Researcher: The target is alanine--tRNA ligase from Enterobacteriaceae: MLATVAEGKVSLIAGVSKDVTDRVKAGELIGMVAQQVGGKGGGRPDMAQAGGTDAAALPAALASVKGWVSAKLQ

The starting antibody Fv, numbered sequentially along each chain, is: VH: EVQLVESGGGLVQPGGSLRLSCATSGFTFLFYQMSWVRQPPGKALEWLGFIRNIIQGETTEYSASVKGRFSISRDNSQSILYLQMNTLRAEDSATYYCARSGIGFNNFDYWGQGTSVTVSS VL: DIVMTQSPSSLAVSAGEKVTMSCKSSQSYPPDNNTKLDVAWYQQKPGQSPKLLIYWNKYRESGVPDRFTGSGSGTDFTLTINGVQAEDLAVYYCKQDNSPYTFGGGTKLELK

Computed backbone of the complex, before any changes:
Amino acid sequence: MLATVAEGKVSLIAGVSKDVTDRVKAGELIGMVAQQVGGKGGGRPDMAQAGGTDAAALPAALASVKGWVSAKLQ
Amino acid sequence: EVQLVESGGGLVQPGGSLRLSCATSGFTFLFYQMSWVRQPPGKALEWLGFIRNIIQGETTEYSASVKGRFSISRDNSQSILYLQMNTLRAEDSATYYCARSGIGFNNFDYWGQGTSVTVSS
Amino acid sequence: DIVMTQSPSSLAVSAGEKVTMSCKSSQSYPPDNNTKLDVAWYQQKPGQSPKLLIYWNKYRESGVPDRFTGSGSGTDFTLTINGVQAEDLAVYYCKQDNSPYTFGGGTKLELK
């Protein structure tokens, strides 16, 4: 997951290896993070992007990625 | 500094073809969705279509008014957006703008100055 | 296609007054995806290219003065200018953000 902040806007890019896309989809991951930063997004199972408006929430949103992915891989 | 510069407009006869270019600089072009928007003299803006960025697969979508006649492409190595216009009609006469959408956004944060197209016999 | 209807088509106000203009959509969600319909507002001054003012109904683009406020949801959206200034003479367009994107017909703001 890559993120940038410019002029108060958040931009997010997520990638998932094609051999695990049946368990973890980039579009679902990006949606989970985007919701926390006041945004929306989507994409393919292996590549997705999103925008957001709440840069202050971004560190906590990124910190949630590991737990979310771990839950999906069980 | 983000810049978008349209070119290729001019006078063309009905049924003719024209290719517009949008030269871009000041950003990493391949990561940005790009649109074409036109405005007939004294009339409202009309979105024509877009081409997605590399993350979204560089696919295109078009308005019903131009689908099948117009084609959008991009050259990511030269950072140029194109609009190929075929089977031109008088109602295609307008100023044509290129516009950029931020990564993860669908609104047009930067616009070119526009290029004028006149379709007249 | 989602039709965006702007009203009024034009209005004239004195400097310092509050202006409200309306944008209404023919539907609130695209039938095929559950995504909420969001609206952007663009300002086009005479002889210039459009400029983004408001995105996702209510967020101001960087560099846009606080007097510009966007609001609304569902099918009804509003742009408000609180204390109109001379440089605000322009046509204002709303656009809905689900492909195929559609603009409203515009509201022309004139100063008395």

Modeller: All structures and outcomes here are computed predictions rather than measurements, so real binding may differ.

Researcher: What does heavy I103L do?

Modeller: Computed binding is about level, so the starting design remains the current lead. Either side chain in CDR-H3 rests against target S11, I13 and Q49, and the backbone keeps its hydrogen bond to S11.

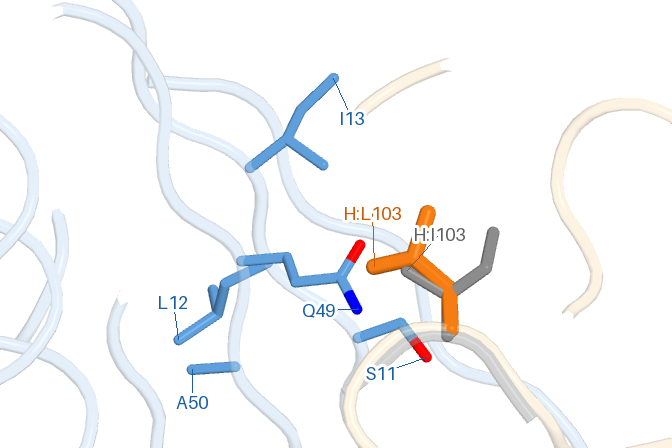
Heavy I103L, with the old side chain gray, the new one orange, and target residues including S11, I13 and Q49 blue. These views use one predicted model apiece and draw its polar contacts as dashes; some don't hold up in repeat predictions, and the text doesn't count them.

Researcher: And heavy I55W + light T35Y + light K36R + light S62N?

Modeller: That mutant badly underperforms in silico and has no reliable placement. Heavy I55 in CDR-H2 sits against target I13, M47 and A48, where tryptophan may be too bulky. But light T35 and K36 graze target K40, and light S62 hydrogen-bonds to target E7, so any of the mutations could contribute.

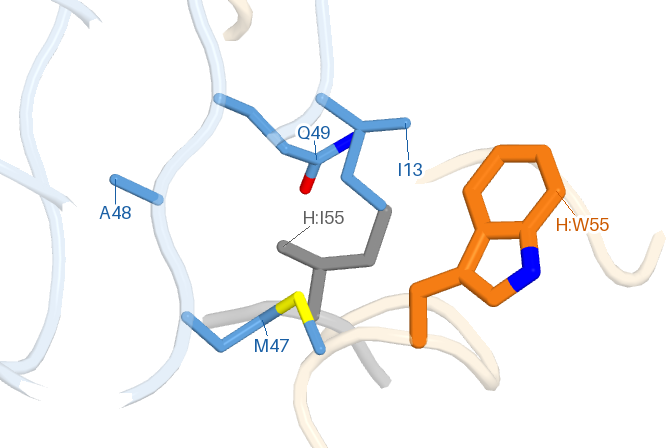
Heavy I55W beside target I13, M47, A48 and Q49.

Researcher: What about light Y59Q?

Modeller: Computed binding goes down. The CDR-L2 tyrosine leans on target T53, but the mutant's position is too uncertain to show what glutamine does instead.

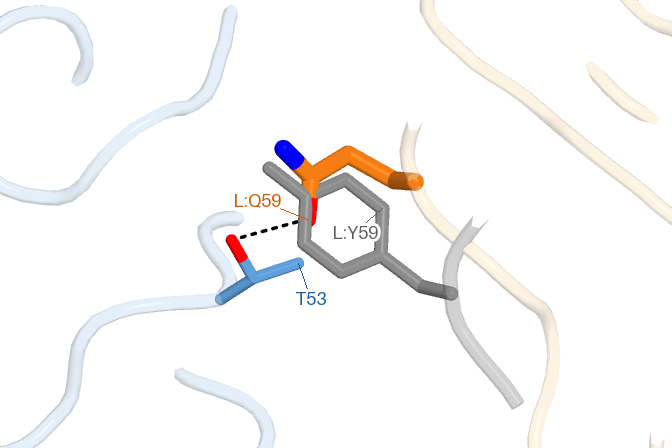
Light Y59Q beside target T53.

Researcher: How does heavy I54L + heavy G104Q fare?

Modeller: It is far less likely to bind, by the model, which cannot settle on a complex. Heavy I54 only brushes target R44, whereas heavy G104 hydrogen-bonds to target G51, backbone to backbone. Such a close approach may leave little room for a side chain, though neither mutation is isolated.

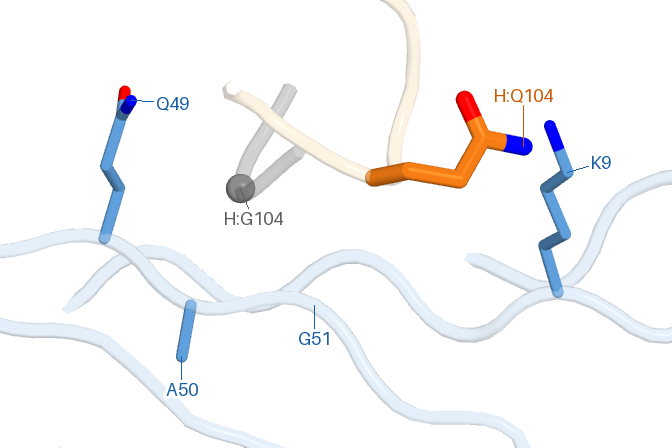
Heavy G104Q laid onto the earlier pose, near target Q49, A50 and G51.

Researcher: And heavy I55F + heavy G57D + heavy I103L + light T35G?

Modeller: Computed binding goes up, and this becomes the current lead. Heavy D57 in CDR-H2 forms a salt bridge with target R44, which glycine hardly reached. Heavy F55 keeps target I13 and M47 but loses A48, and heavy L103 preserves the isoleucine's contacts. In CDR-L1, light G35 gives up a faint touch on target K40, while light D32 gains a salt bridge to that lysine and light N34 meets target Q35. The new charge pairs plausibly help, but no single mutation can take the credit.

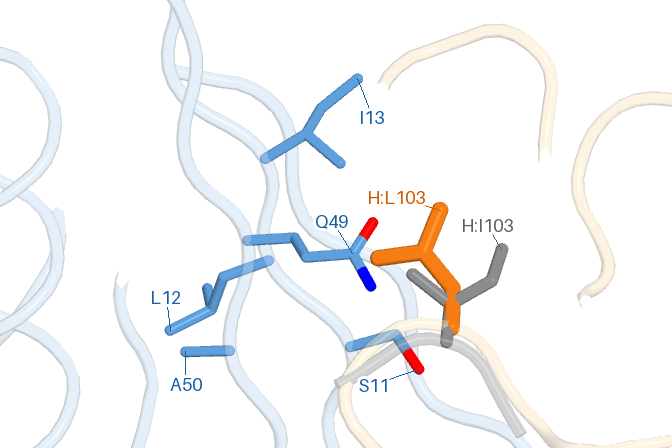
Heavy I103L beside target S11, I13 and Q49.

Researcher: From there, what about heavy N53Y + heavy Q56Y + heavy L103W + light N34T?

Modeller: Computed binding falls sharply, with no dependable structure. In the current lead, heavy N53 and Q56 hydrogen-bond to target Q49, and heavy L103 lies against it. Large aromatics may crowd that glutamine, while threonine may miss light N34's hydrogen bonds to target Q35 and the G39 backbone.

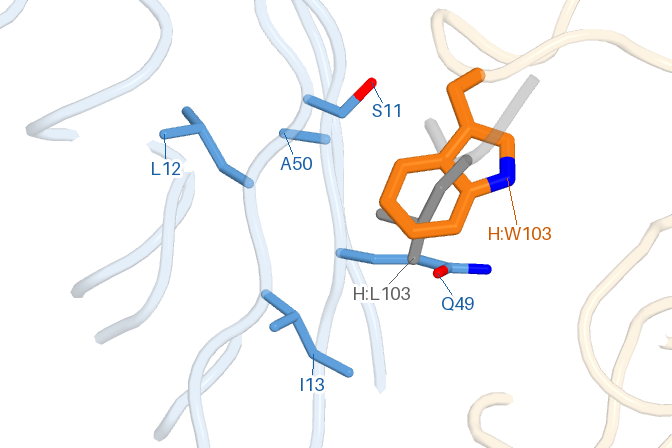
Heavy L103W beside target S11, I13 and Q49.

Researcher: And light N34F alone?

Modeller: By the model, it is much less likely to bind, and its placement is unclear. Phenylalanine cannot reproduce the amide's hydrogen bonds to target Q35 and G39, so lost polarity or added bulk may be responsible.

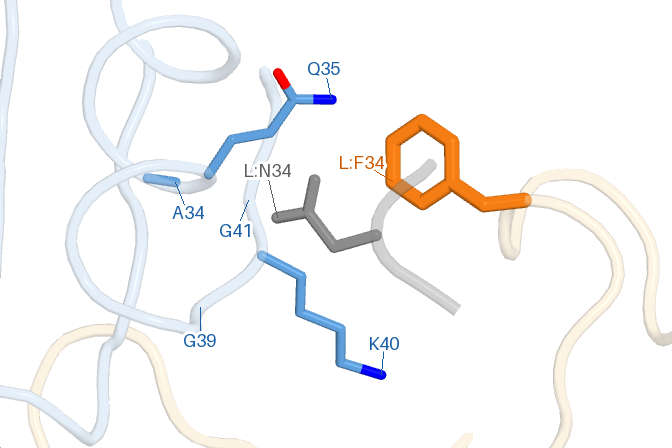
Light N34F laid onto the earlier pose, near target Q35, G39 and K40.

Researcher: What happens with heavy F105S + light N34I + light K36V + light Y55M?

Modeller: It underperforms severely in silico, leaving no trustworthy contacts to inspect. It removes the rings of heavy F105, against target K9 and G51, and light framework Y55, against target K9 and T53. It also replaces light N34's amide and light K36, which lies along target K40. These effects cannot be separated.

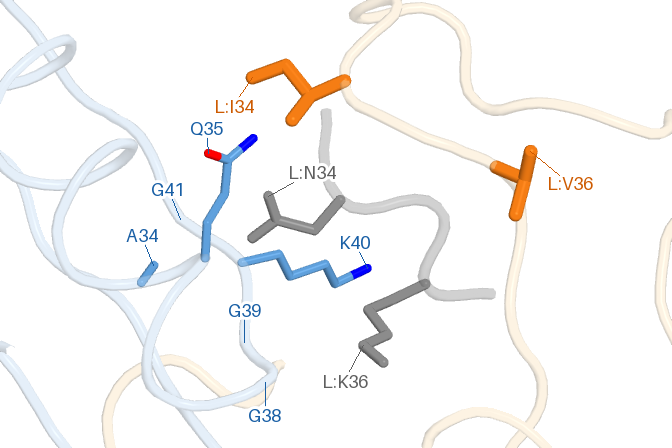
Light N34I + light K36V laid onto the earlier pose, near target Q35, G39 and K40.

Researcher: How about heavy L103F + light Y59N?

Modeller: Computed binding drops steeply, and the complex is unresolved. Phenylalanine may fit poorly where leucine meets target S11, I13 and Q49, but the light tyrosine on target T53 changes too.

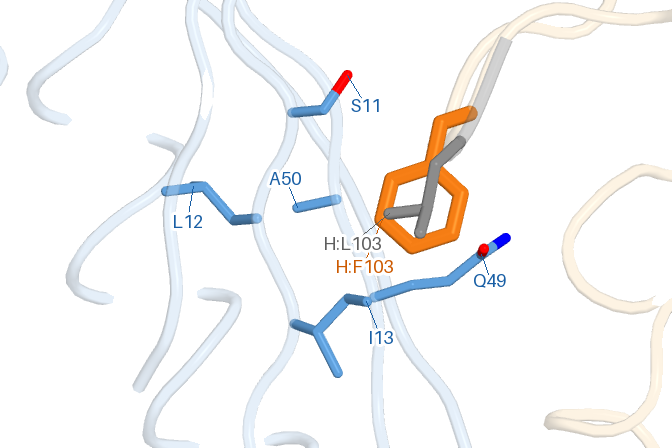
Heavy L103F beside target S11, I13 and Q49.

Researcher: And heavy F55L + light D32G?

Modeller: The model finds this far less likely to bind and offers no firm arrangement. Leucine alters the hydrophobic contact with target I13 and M47, while glycine removes the carboxylate paired with target K40 and may loosen CDR-L1. Either could matter.

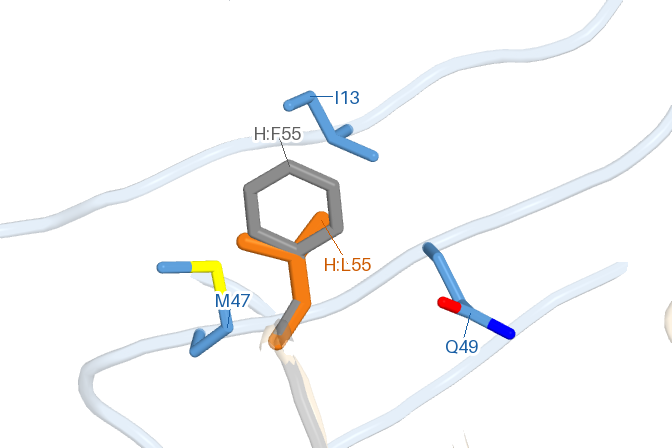
Heavy F55L laid onto the earlier pose, near target I13, M47 and Q49.

Researcher: What does light Y59N do alone?

Modeller: It outperforms the current lead in silico and replaces it. The contacts do not explain why, or why glutamine differs: asparagine scarcely reaches target T53, heavy Q56 loses its hydrogen bond to target Q49, and light D32 loses its salt bridge to target K40. The result does implicate heavy L103F in the earlier pair's decline.

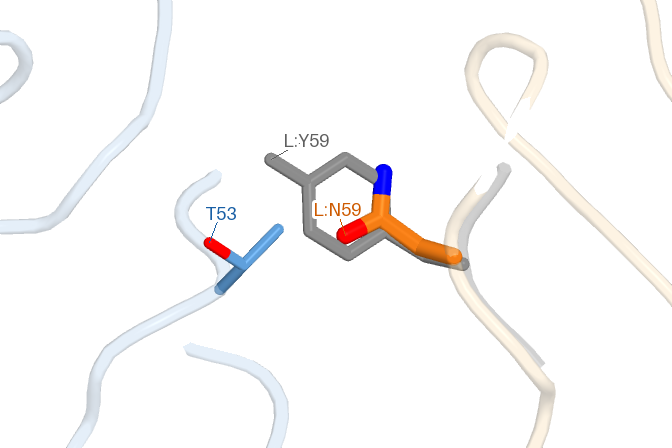
Light Y59N beside target T53.

Researcher: What about heavy G104V + heavy F105Q + heavy D109R + light Y55R?

Modeller: Computed binding goes far down, without a credible pose. The mutant adds bulk beside target G51 and strips away the aromatic rings against target K9. Both arginines also replace residues near that lysine and might repel it.

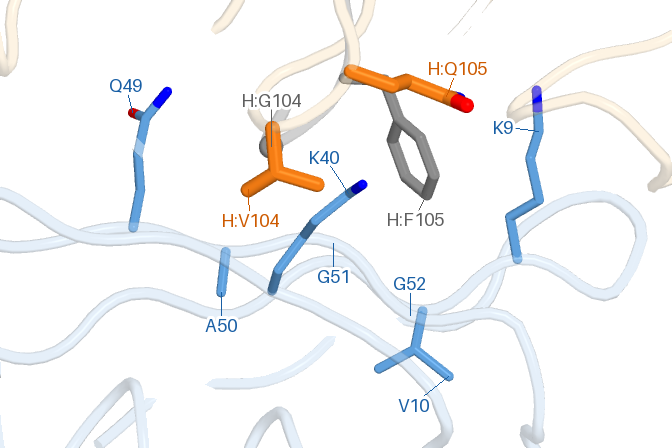
Heavy G104V + heavy F105Q laid onto the earlier pose, near target K9, G51 and G52.

Researcher: And heavy L103V + heavy G104Y?

Modeller: This underperforms by a wide margin in silico and cannot be placed with confidence. Valine shortens the side chain facing target S11, I13 and Q49. Every mutant replacing heavy G104 fares poorly, suggesting tight space by target G51, although each carries other mutations.

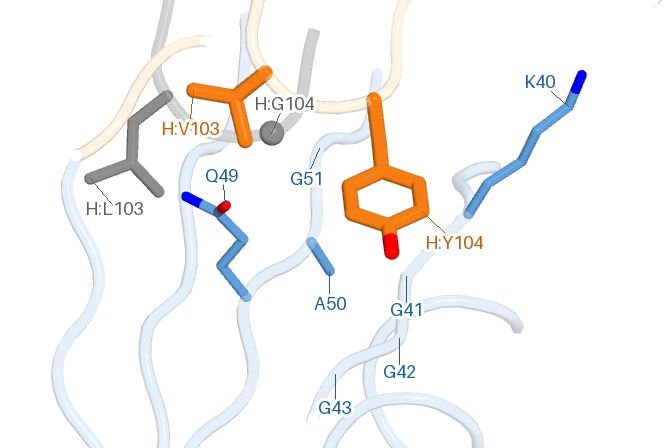
Heavy L103V + heavy G104Y near target K40, Q49 and G51.

Researcher: How does heavy F55V + heavy G102P fare?

Modeller: It is more likely to bind, by the model, and becomes the current lead. Valine keeps target I13 and M47 and adds Q49, while proline brushes target K9 where glycine had no steady partner. Heavy F31 now reaches target I13, and heavy Q56 regains its hydrogen bond to target Q49. Against that, heavy G104 loses its backbone bond to target G51, and heavy D109 nears the like-charged target E7. Valine may allow closer seating, or proline may stiffen CDR-H3.

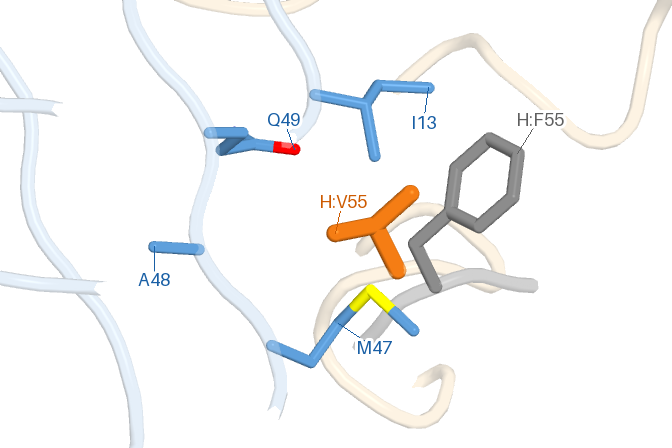
Heavy F55V beside target I13, M47 and Q49.

Researcher: What about heavy N106D?

Modeller: Computed binding is essentially unchanged, so the current lead stays. Neither residue at this CDR-H3 position makes lasting contact with the target.

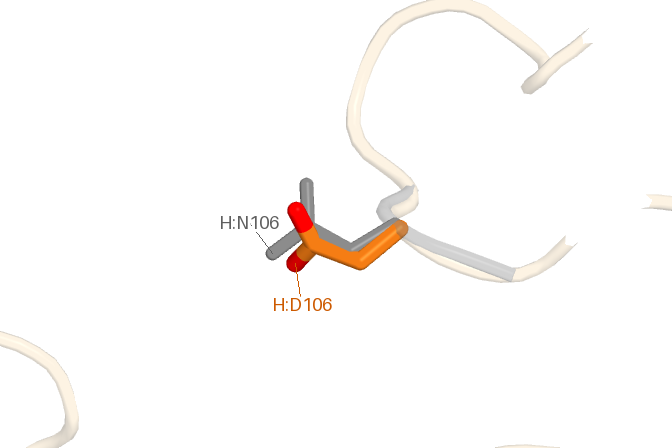
Heavy N106D, with no target residue close enough to draw.

Researcher: And heavy N106D + light K36P?

Modeller: It roughly ties in silico and is not carried forward. Light position 36 no longer engages the target steadily, as lysine or proline, and heavy D106 also lacks a target partner.

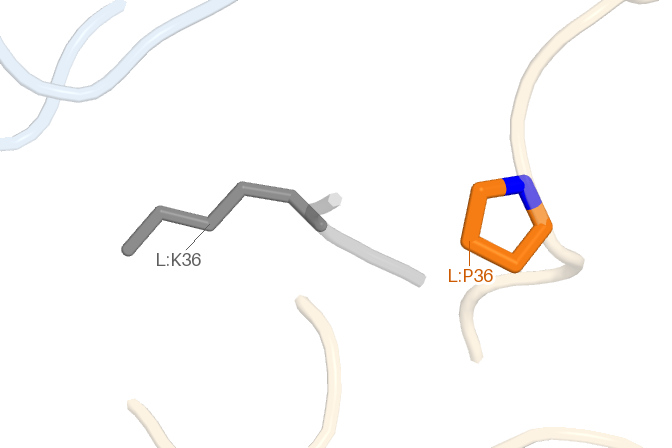
Light K36P, with the old binder laid onto the new pose and no target residue close enough to draw.

Researcher: What does light D32N + light E61R do?

Modeller: Computed binding goes down greatly, and no clear complex emerges. Light D32 has no steady target contact by now, but light E61 in CDR-L2 forms a salt bridge with target K9. Reversing that charge probably costs more than easing the repulsion from target E7 gains, though the mutation is not isolated.

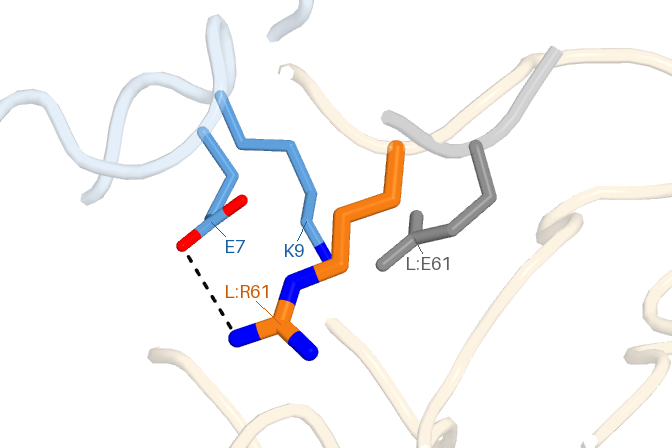
Light E61R beside target E7 and K9.

Researcher: Which design comes out best overall?

Modeller: The one carrying heavy I55V + heavy G57D + heavy G102P + heavy I103L + light T35G + light Y59N. It far outperforms the start in silico, with moderate confidence in its predicted interface: VH: EVQLVESGGGLVQPGGSLRLSCATSGFTFLFYQMSWVRQPPGKALEWLGFIRNIVQDETTEYSASVKGRFSISRDNSQSILYLQMNTLRAEDSATYYCARSPLGFNNFDYWGQGTSVTVSS VL: DIVMTQSPSSLAVSAGEKVTMSCKSSQSYPPDNNGKLDVAWYQQKPGQSPKLLIYWNKNRESGVPDRFTGSGSGTDFTLTINGVQAEDLAVYYCKQDNSPYTFGGGTKLELK

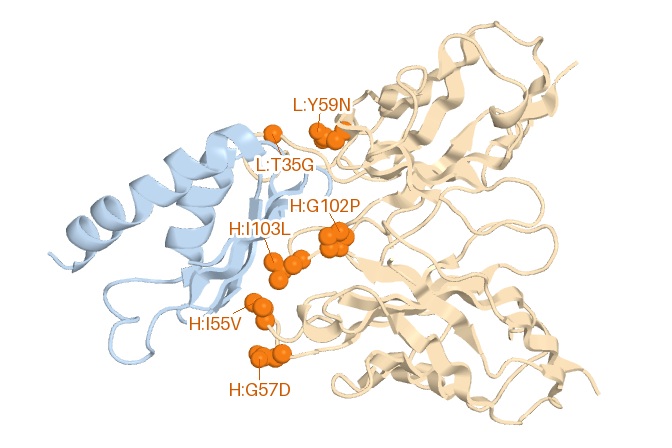
The whole final complex, with the target pale blue, the binder pale orange, and side chains that differ from the start as orange spheres.

Researcher: So what does this target want from a binder?

Modeller: The predictions favor hydrophobic cover over the target's strands: heavy F31, V55 and L103 around target I13, heavy F105 and light Y55 against target K9, and light W56 across target G39, K40 and G51 to T53. They favor amides at heavy 53 and 56 to hydrogen-bond with target Q49, and acids at heavy 57, light 38 and light 61 to pair with target R44, K40 and K9, respectively. Asparagine is preferred at light 59, for unclear reasons.

They disfavor phenylalanine at light 34 and glutamine at light 59. Less certainly, since the evidence comes from combined mutations, they argue against aromatics at heavy 103, replacing heavy G104, removing the rings around target K9, or placing positive charge beside that lysine.